Side-chain swaps in a minibinder against a cyprinid C-type lectin domain

The target is a C-type lectin domain-containing protein from Cyprinidae.

Target sequence: FPEFLSVKVFLEVFKLISGSLFGKPCYELVLIRESKTWTEALRYCRDRDMDLVSVDSEQMQRRAMNVTSSASSDHVWLGLHHSCTVGLWFWVNGQTTCYDQWASDYDIDLDKCDETVRSGAIRTRDQLWISRPETDRNNFICNKPP

Starting binder sequence: MPKFDKQILKFGDYVEVIFRDLETKEQDSFAIEIENGKIIIYLGPGKKKIIESPEELEKAYEEIKKKFSKYGDNALEAIKEAEKLLQ

Predicted complex (target, then binder):
């Protein structure tokens, strides 16, 4: 496969010439098969120079689905947090997007802020997002930067 | 012994501070954000304050201290911690 070396050189040269218009290298997603609360999971990732995964695109959703196949919990924490301060969902990377994969049977009434704060997780049976109390203990996905 | 929990979360240029009363289960929160070089203070859904002067910032911080006065100096400490995280 000799073309691989030329593609690599082309990408490096193109970055030098074009600056930031070329796509970023892939981040690595790491499933952590330890069950932790959402805040413990966030701390775990950040203590290791990672972050909980932000699934802000179809590409990231496919990558997250690939690693959840080996999860040992029924839900897998994402870097998705419901803020009772503003009444909105946030990704831990600070991005807001229109992309979502909320399960169709997701009950929005569970996000009422008069109980435990809720965070977003992938439900392993269908790979769609639901909210869970942040005190639940689940496996989680860290996003490891290159 | 304190009867509360404090959680501080950073999401880019947005920092949220959550206080939980462990006896009543009541919680309340505020957030500070830097957007386009401006400071924005959030005190709840629909309670957004865009800070346009140092006087407005001081007034917003006093409002936070008053609203969270049951937590004593922990409200002021949380404001200072949020400022450090937004540097």
């Amino acid at each position: 496969f000799p073309e691989f070396l030329s593609v690599k050189v082309f990408l490096e040269v193109f970055k030098l010439i074009s600056g930031s218009l070329f796509g970023k290298p892939c981040y690595e997603l790491v499933l952590i098969r330890e069950s932790k609360t959402w805040t413990e999971a966030l701390r775990y990732c950040r203590d290791r120079d990672m972050d909980l995964v932000s699934v802000d695109s179809e590409q990231m959703q496919r990558r997250a689905m690939n690693v959840t196949s080996s999860a040992s919990s029924d839900h897998v924490w994402l870097g998705l947090h419901h803020s009772c301060t503003v009444g909105l969902w946030f990704w831990v990377n600070g991005q807001t997007t229109c992309y979502d994969q909320w399960a169709s049977d997701y009950d929005i009434d569970l996000d009422k802020c008069d109980e435990t704060v809720r965070s977003g997780a992938i439900r392993t049976r269908d790979q769609l997002w639901i909210s869970r109390p942040e005190t639940d203990r689940n496996n989680f996905i860290c996003n490891k930067p290159p | 012994m304190p009867k509360f929990d404090k959680q501080i979360l950073k999401f880019g240029d947005y920092v949220e501070v959550i206080f939980r009363d462990l006896e009543t289960k009541e919680q309340d929160s505020f957030a500070i954000e830097i957007e386009n070089g401006k400071i924005i203070i959030y005190l709840g859904p629909g309670k957004k304050k865009i800070i346009e002067s140092p006087e407005e910032l001081e007034k917003a911080y006093e409002e936070i201290k008053k609203k969270f006065s049951k937590y004593g100096d922990n409200a002021l400490e949380a404001i200072k911690e949020a400022e450090k995280l937004l540097q």

All structures, and all verdicts on whether binding rises, falls or holds, come from computation rather than measurement.

The first mutant is Leu9Val + Phe11Trp, on the binder's first strand. Both original residues rest against the target's Trp38 and His81, and Phe11 also reaches Phe90 and Val92. Predicted affinity is lower, and the binder cannot be placed reliably. Valine may fall short or tryptophan may crowd the site. The starting design remains the baseline.

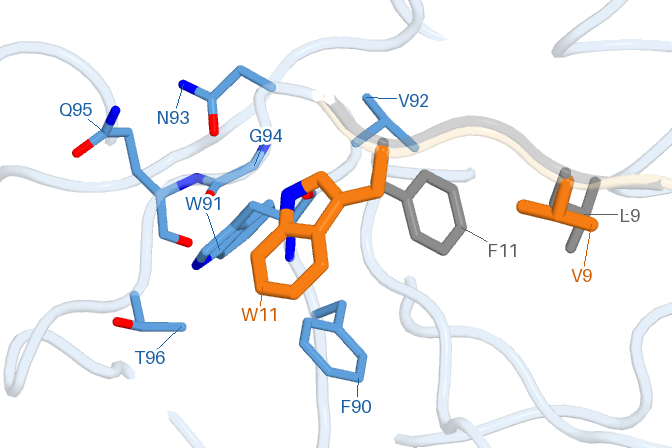
Leu9Val + Phe11Trp overlaid on the earlier pose near target Phe90, Trp91 and Val92, with old side chains gray, new ones orange and target residues blue. The close-ups each come from a single predicted structure, whose polar contacts are dashed; the description keeps to bonds found in a majority of the models.

Phe11Pro changes only the ring that lies against target Trp38, His81, Phe90 and Val92. The calculation disfavors it and finds no dependable binding mode. Proline has little reach and lacks a backbone NH, so it probably both empties the contact and disturbs the strand.

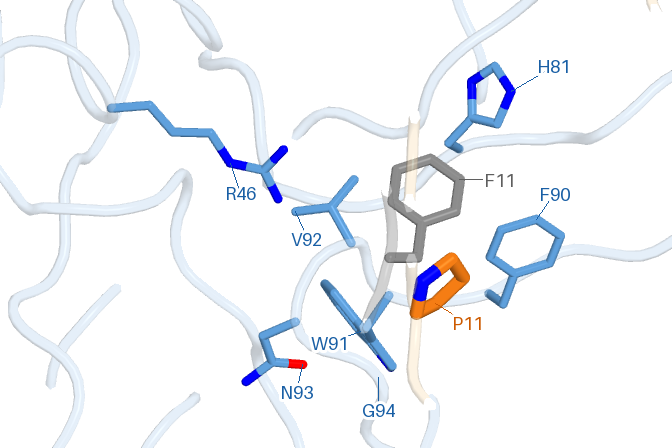
Phe11Pro beside target His81, Phe90 and Val92.

In Gln27Ile + Ala75Val, the third-strand glutamine only grazes target Cys84, Cys113, Glu115 and Val117, while the second-helix alanine makes no lasting contact. The modelled interface improves, and this mutant becomes the baseline. Ile27 settles against target Thr116 and Val117, whereas Val75 stays off the target. Added nonpolar packing is the likelier explanation, though neither swap is tested alone.

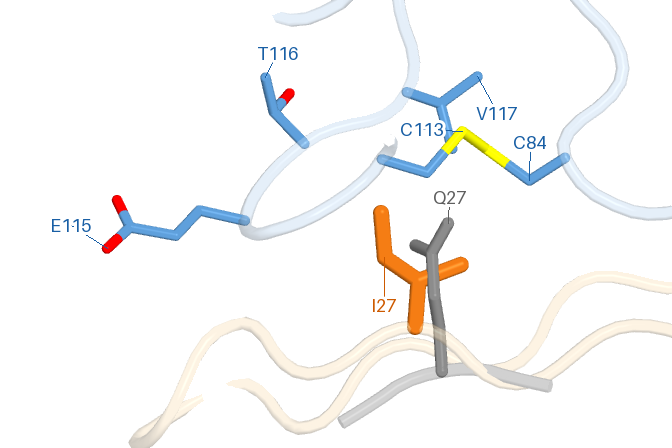
Gln27Ile near target Cys113, Thr116 and Val117.

Gln7Glu + Ala31Lys introduces charges on the first and third strands. Gln7 hydrogen-bonds to target Thr39 and Glu134, and Ala31 sits against Thr85. This mutant is predicted to bind far worse, with no trustworthy pose. Glutamate could be repelled by the target's Glu134, and lysine could be too long for the space alanine fills.

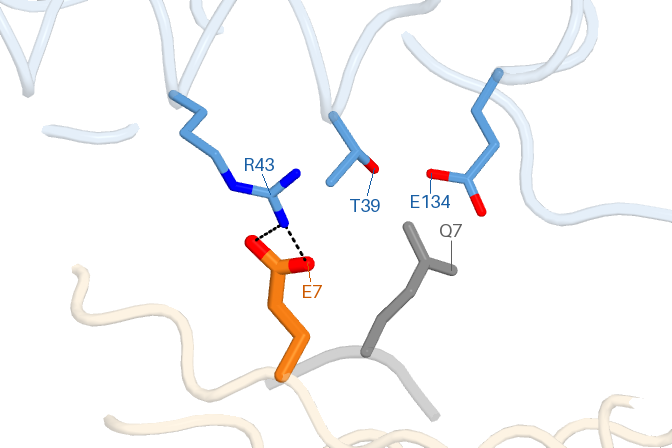
Gln7Glu with target Thr39, Arg43 and Glu134.

Phe11His + Pro45Ala alters the ring on the target's Phe90 patch and a loop proline that leans on its Val86. The modelled interface deteriorates, and the binder's position becomes uncertain. A more polar ring may suit the patch poorly, or the loop may miss proline's stiffness.

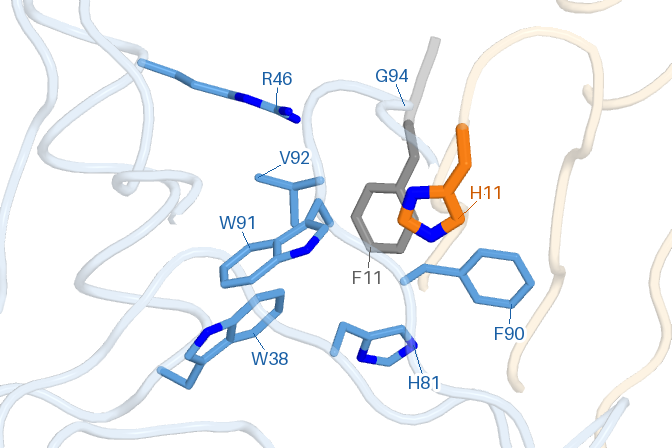
Phe11His among target Trp38, His81, Phe90 and Val92.

Phe11Met puts a flexible nonpolar chain in place of the ring touching target Trp38, His81, Phe90 and Val92. Predicted affinity is about the same, so the baseline keeps phenylalanine. Met11 holds these contacts except for Trp38, and binder Gln7 now packs against target Thr39. An aromatic ring appears dispensable here.

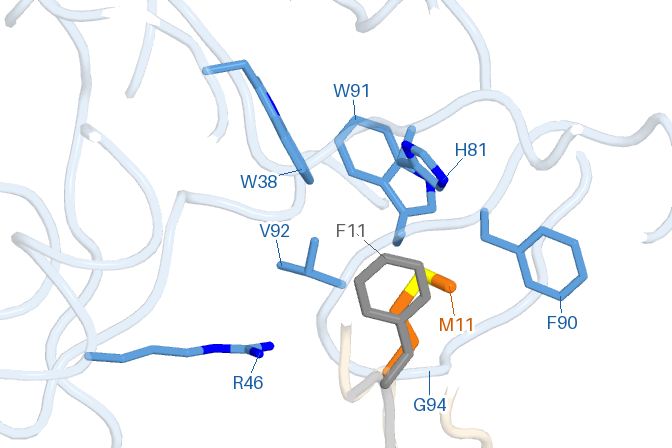
Phe11Met with target Trp38, His81, Phe90 and Val92.

On the second strand, Tyr14Leu removes a side chain that hydrogen-bonds to target Ser83 and lies against Phe90. The calculation shows no clear preference, and the swap is not kept. Leu14 still meets Phe90, while the hydrogen bond disappears, as does the contact between binder Ile27 and target Thr116. The tyrosine hydroxyl seems to contribute little.

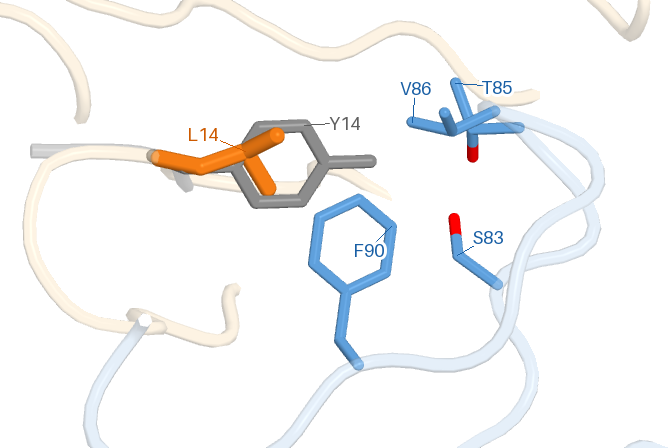
Tyr14Leu beside target Ser83, Val86 and Phe90.

Gln7Leu + Arg20Lys changes two partners of target Glu134: Gln7 hydrogen-bonds to it and to Thr39, and second-strand Arg20 forms a salt bridge with it. Predicted affinity drops, and no convincing pose emerges. Leucine cannot make glutamine's hydrogen bonds, and lysine may not reproduce arginine's geometry; either could be responsible.

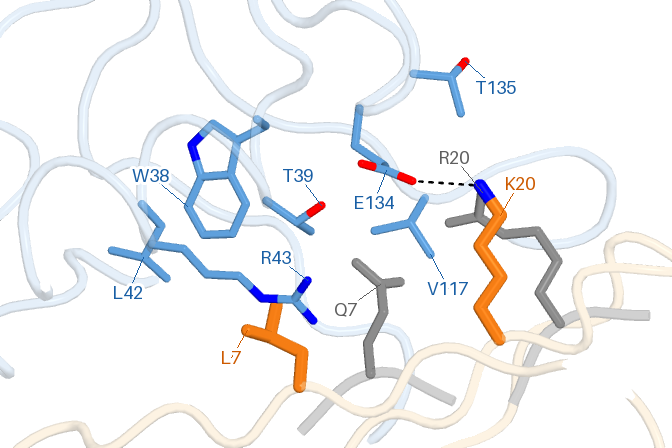
Gln7Leu + Arg20Lys near target Thr39, Val117 and Glu134.

Leu9Phe + Phe11Arg replaces the pair of binder residues covering target Trp38, His81, Phe90 and Val92. It is strongly disfavored by the calculation, which leaves the docking unresolved. A charge on this largely nonpolar surface is a plausible cause, although extra bulk at position 9 may also matter.

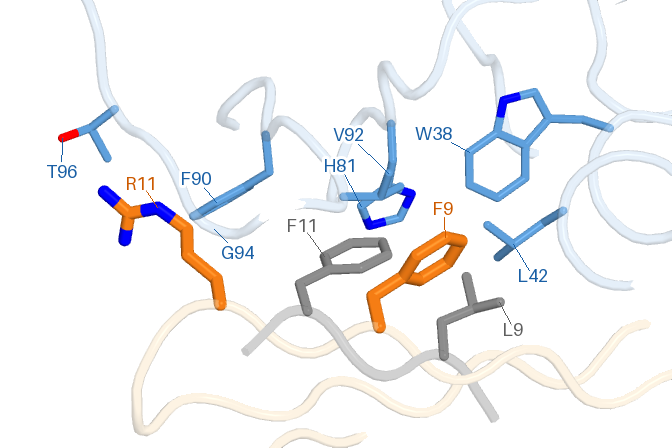
Leu9Phe + Phe11Arg facing target Trp38, His81, Phe90 and Val92.

Gln7Lys + Tyr14Phe revisits the glutamine bonded to target Thr39 and Glu134 and the tyrosine touching Ser83 and Phe90. The mutant is predicted to bind better and is adopted as the baseline. Lys7 lies along Thr39 and Glu134 and forms a salt bridge with the latter, which binder Arg20 no longer does. Phe14 gives up the Ser83 bond but contacts both Val86 and Phe90, and binder Glu16 gains a hydrogen bond to the backbone of target Thr85. Charge pairing and broader nonpolar contact may both help, but their shares cannot be separated.

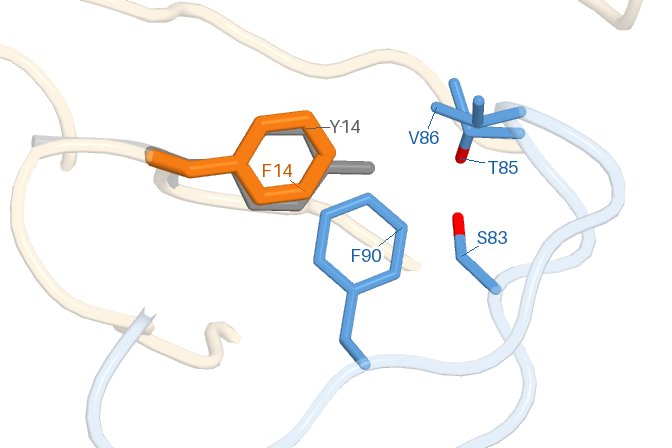
Tyr14Phe with target Ser83, Thr85, Val86 and Phe90.

Phe11Tyr adds a hydroxyl to a ring that, in this baseline, touches target His81, Phe90 and Val92. Predicted affinity is lower. Tyr11 retains those partners and binder Ala31 gains contact with target Thr85, but binder Glu16 loses its hydrogen bond to His81. The hydroxyl may unsettle the neighboring polar contacts.

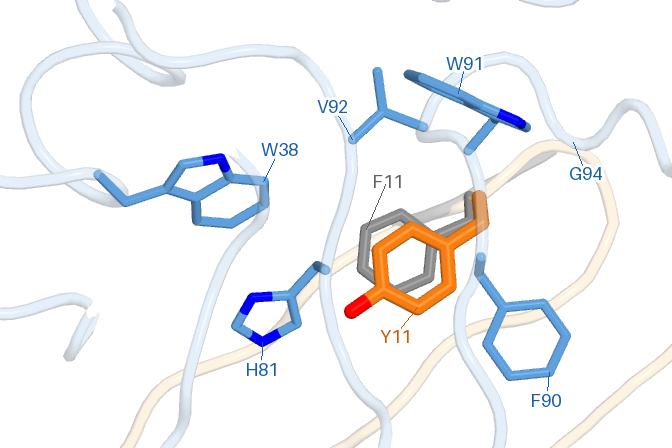
Phe11Tyr beside target His81, Phe90 and Val92.

Phe11Met is now tried alongside Lys7 and Phe14, again replacing the ring against target His81, Phe90 and Val92. This time the calculation favors it, and Met11 joins the baseline. It touches the same residues, so the contacts do not explain the gain. A flexible chain may fit the altered surroundings more closely, a reminder that a neutral swap can be worth retesting after other changes.

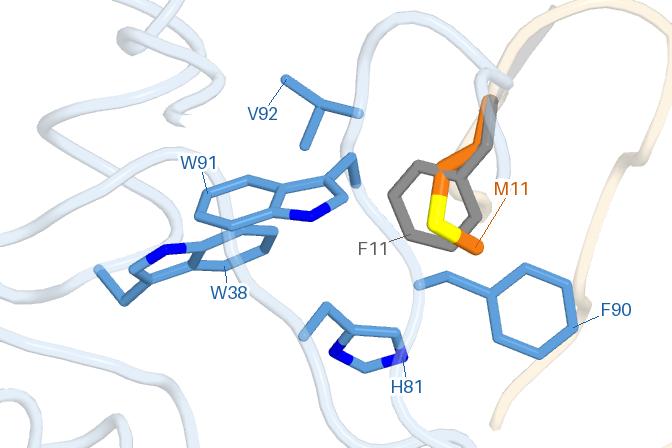
Phe11Met against target His81, Phe90 and Val92.

Ile41Val + Asn74His involves the binder's fourth strand and second helix, at positions with no persistent target contact. Predicted binding is essentially unchanged, and the baseline stands. The new residues also stay clear of the target, which probably accounts for the result.

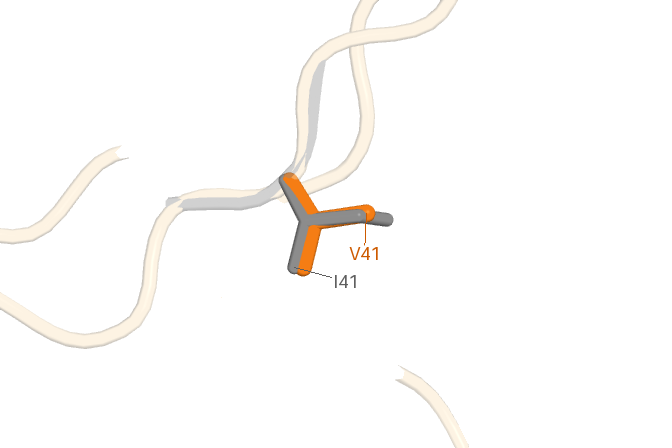
Ile41Val with the old binder overlaid on the new pose and no target residue near enough to draw.

Met11Lys exchanges the chain lying on target His81, Phe90 and Val92 for a similarly long one with a charged tip. Predicted affinity is much lower, and the model no longer settles on a credible pose. Length and flexibility are apparently not enough: burying a charge here is likely to be costly.

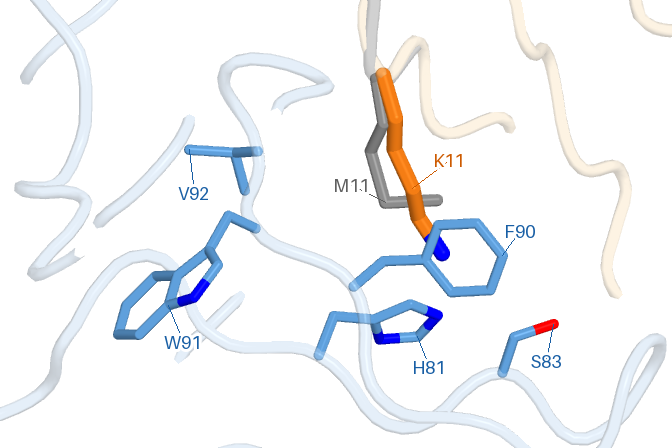
Met11Lys overlaid on the earlier pose near target His81, Phe90 and Val92.

In Arg20Thr + Phe68Leu, the arginine currently hydrogen-bonds to the backbone of target Glu115, while the first-helix phenylalanine has no stable contact. The modelled interface neither improves nor deteriorates appreciably, and the swaps are set aside. Neither new residue engages the target, and binder Ile18 takes over from Ile27 against target Val117. Arg20 seems expendable once Lys7 pairs with target Glu134.

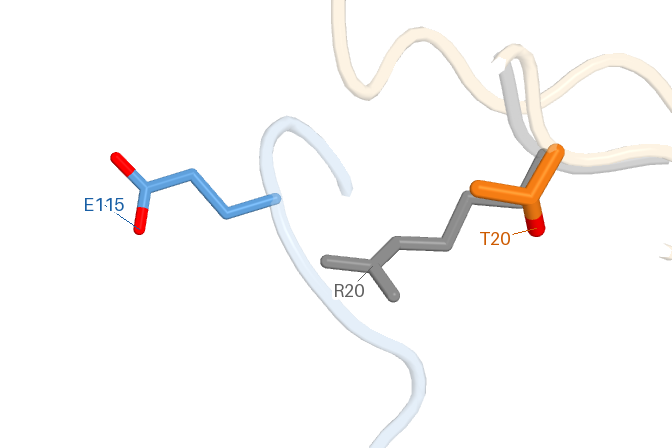
Arg20Thr near target Glu115.

Tyr42Leu trims a fourth-strand side chain that rests on target Val86. The mutant is predicted to bind about equally well, so the baseline retains tyrosine. Leu42 also meets Val86, suggesting that nonpolar contact is sufficient there.

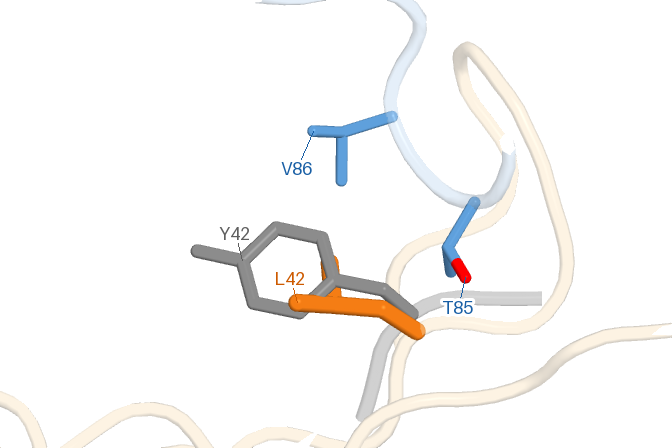
Tyr42Leu beside target Thr85 and Val86.

The best design overall is Gln7Lys + Phe11Met + Tyr14Phe + Gln27Ile + Ala75Val. It is predicted to bind far better than the start, with a confidently modelled interface.

Final binder sequence: MPKFDKKILKMGDFVEVIFRDLETKEIDSFAIEIENGKIIIYLGPGKKKIIESPEELEKAYEEIKKKFSKYGDNVLEAIKEAEKLLQ

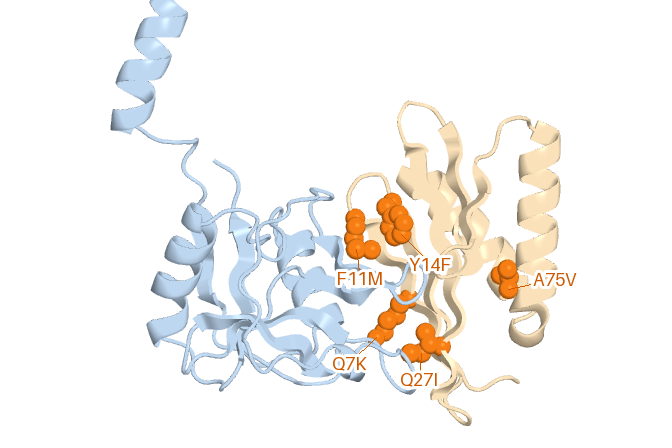
The final complex, with the target pale blue, the binder pale orange and side chains that differ from the start as orange spheres.

The predictions favor nonpolar coverage of the target's Trp38, His81, Val86, Phe90 and Val92, supplied by binder Leu9, Met11, Phe14, Tyr42 and Pro45. Position 11 prefers methionine in the final setting and accepts phenylalanine, while positions 14 and 42 tolerated leucine when it was tried. The favored design also places isoleucine at 27 against target Cys113, Thr116 and Val117, and lysine at 7 opposite Glu134, though each arrived with a second swap.

Polar contacts complete the modelled interface. Binder Glu16 bonds to target His81, Ser83 and Thr85, Ser29 and the Gly44 backbone bond to Thr85, and the Lys10 backbone bonds to Arg46. These binder residues were never varied, so their importance is untested.

The calculations argue against lysine, proline or tyrosine at binder position 11. Less certainly, because they came in pairs, they also disfavor arginine, histidine or tryptophan at 11, glutamate or leucine at 7, valine or phenylalanine at 9, and lysine at 31.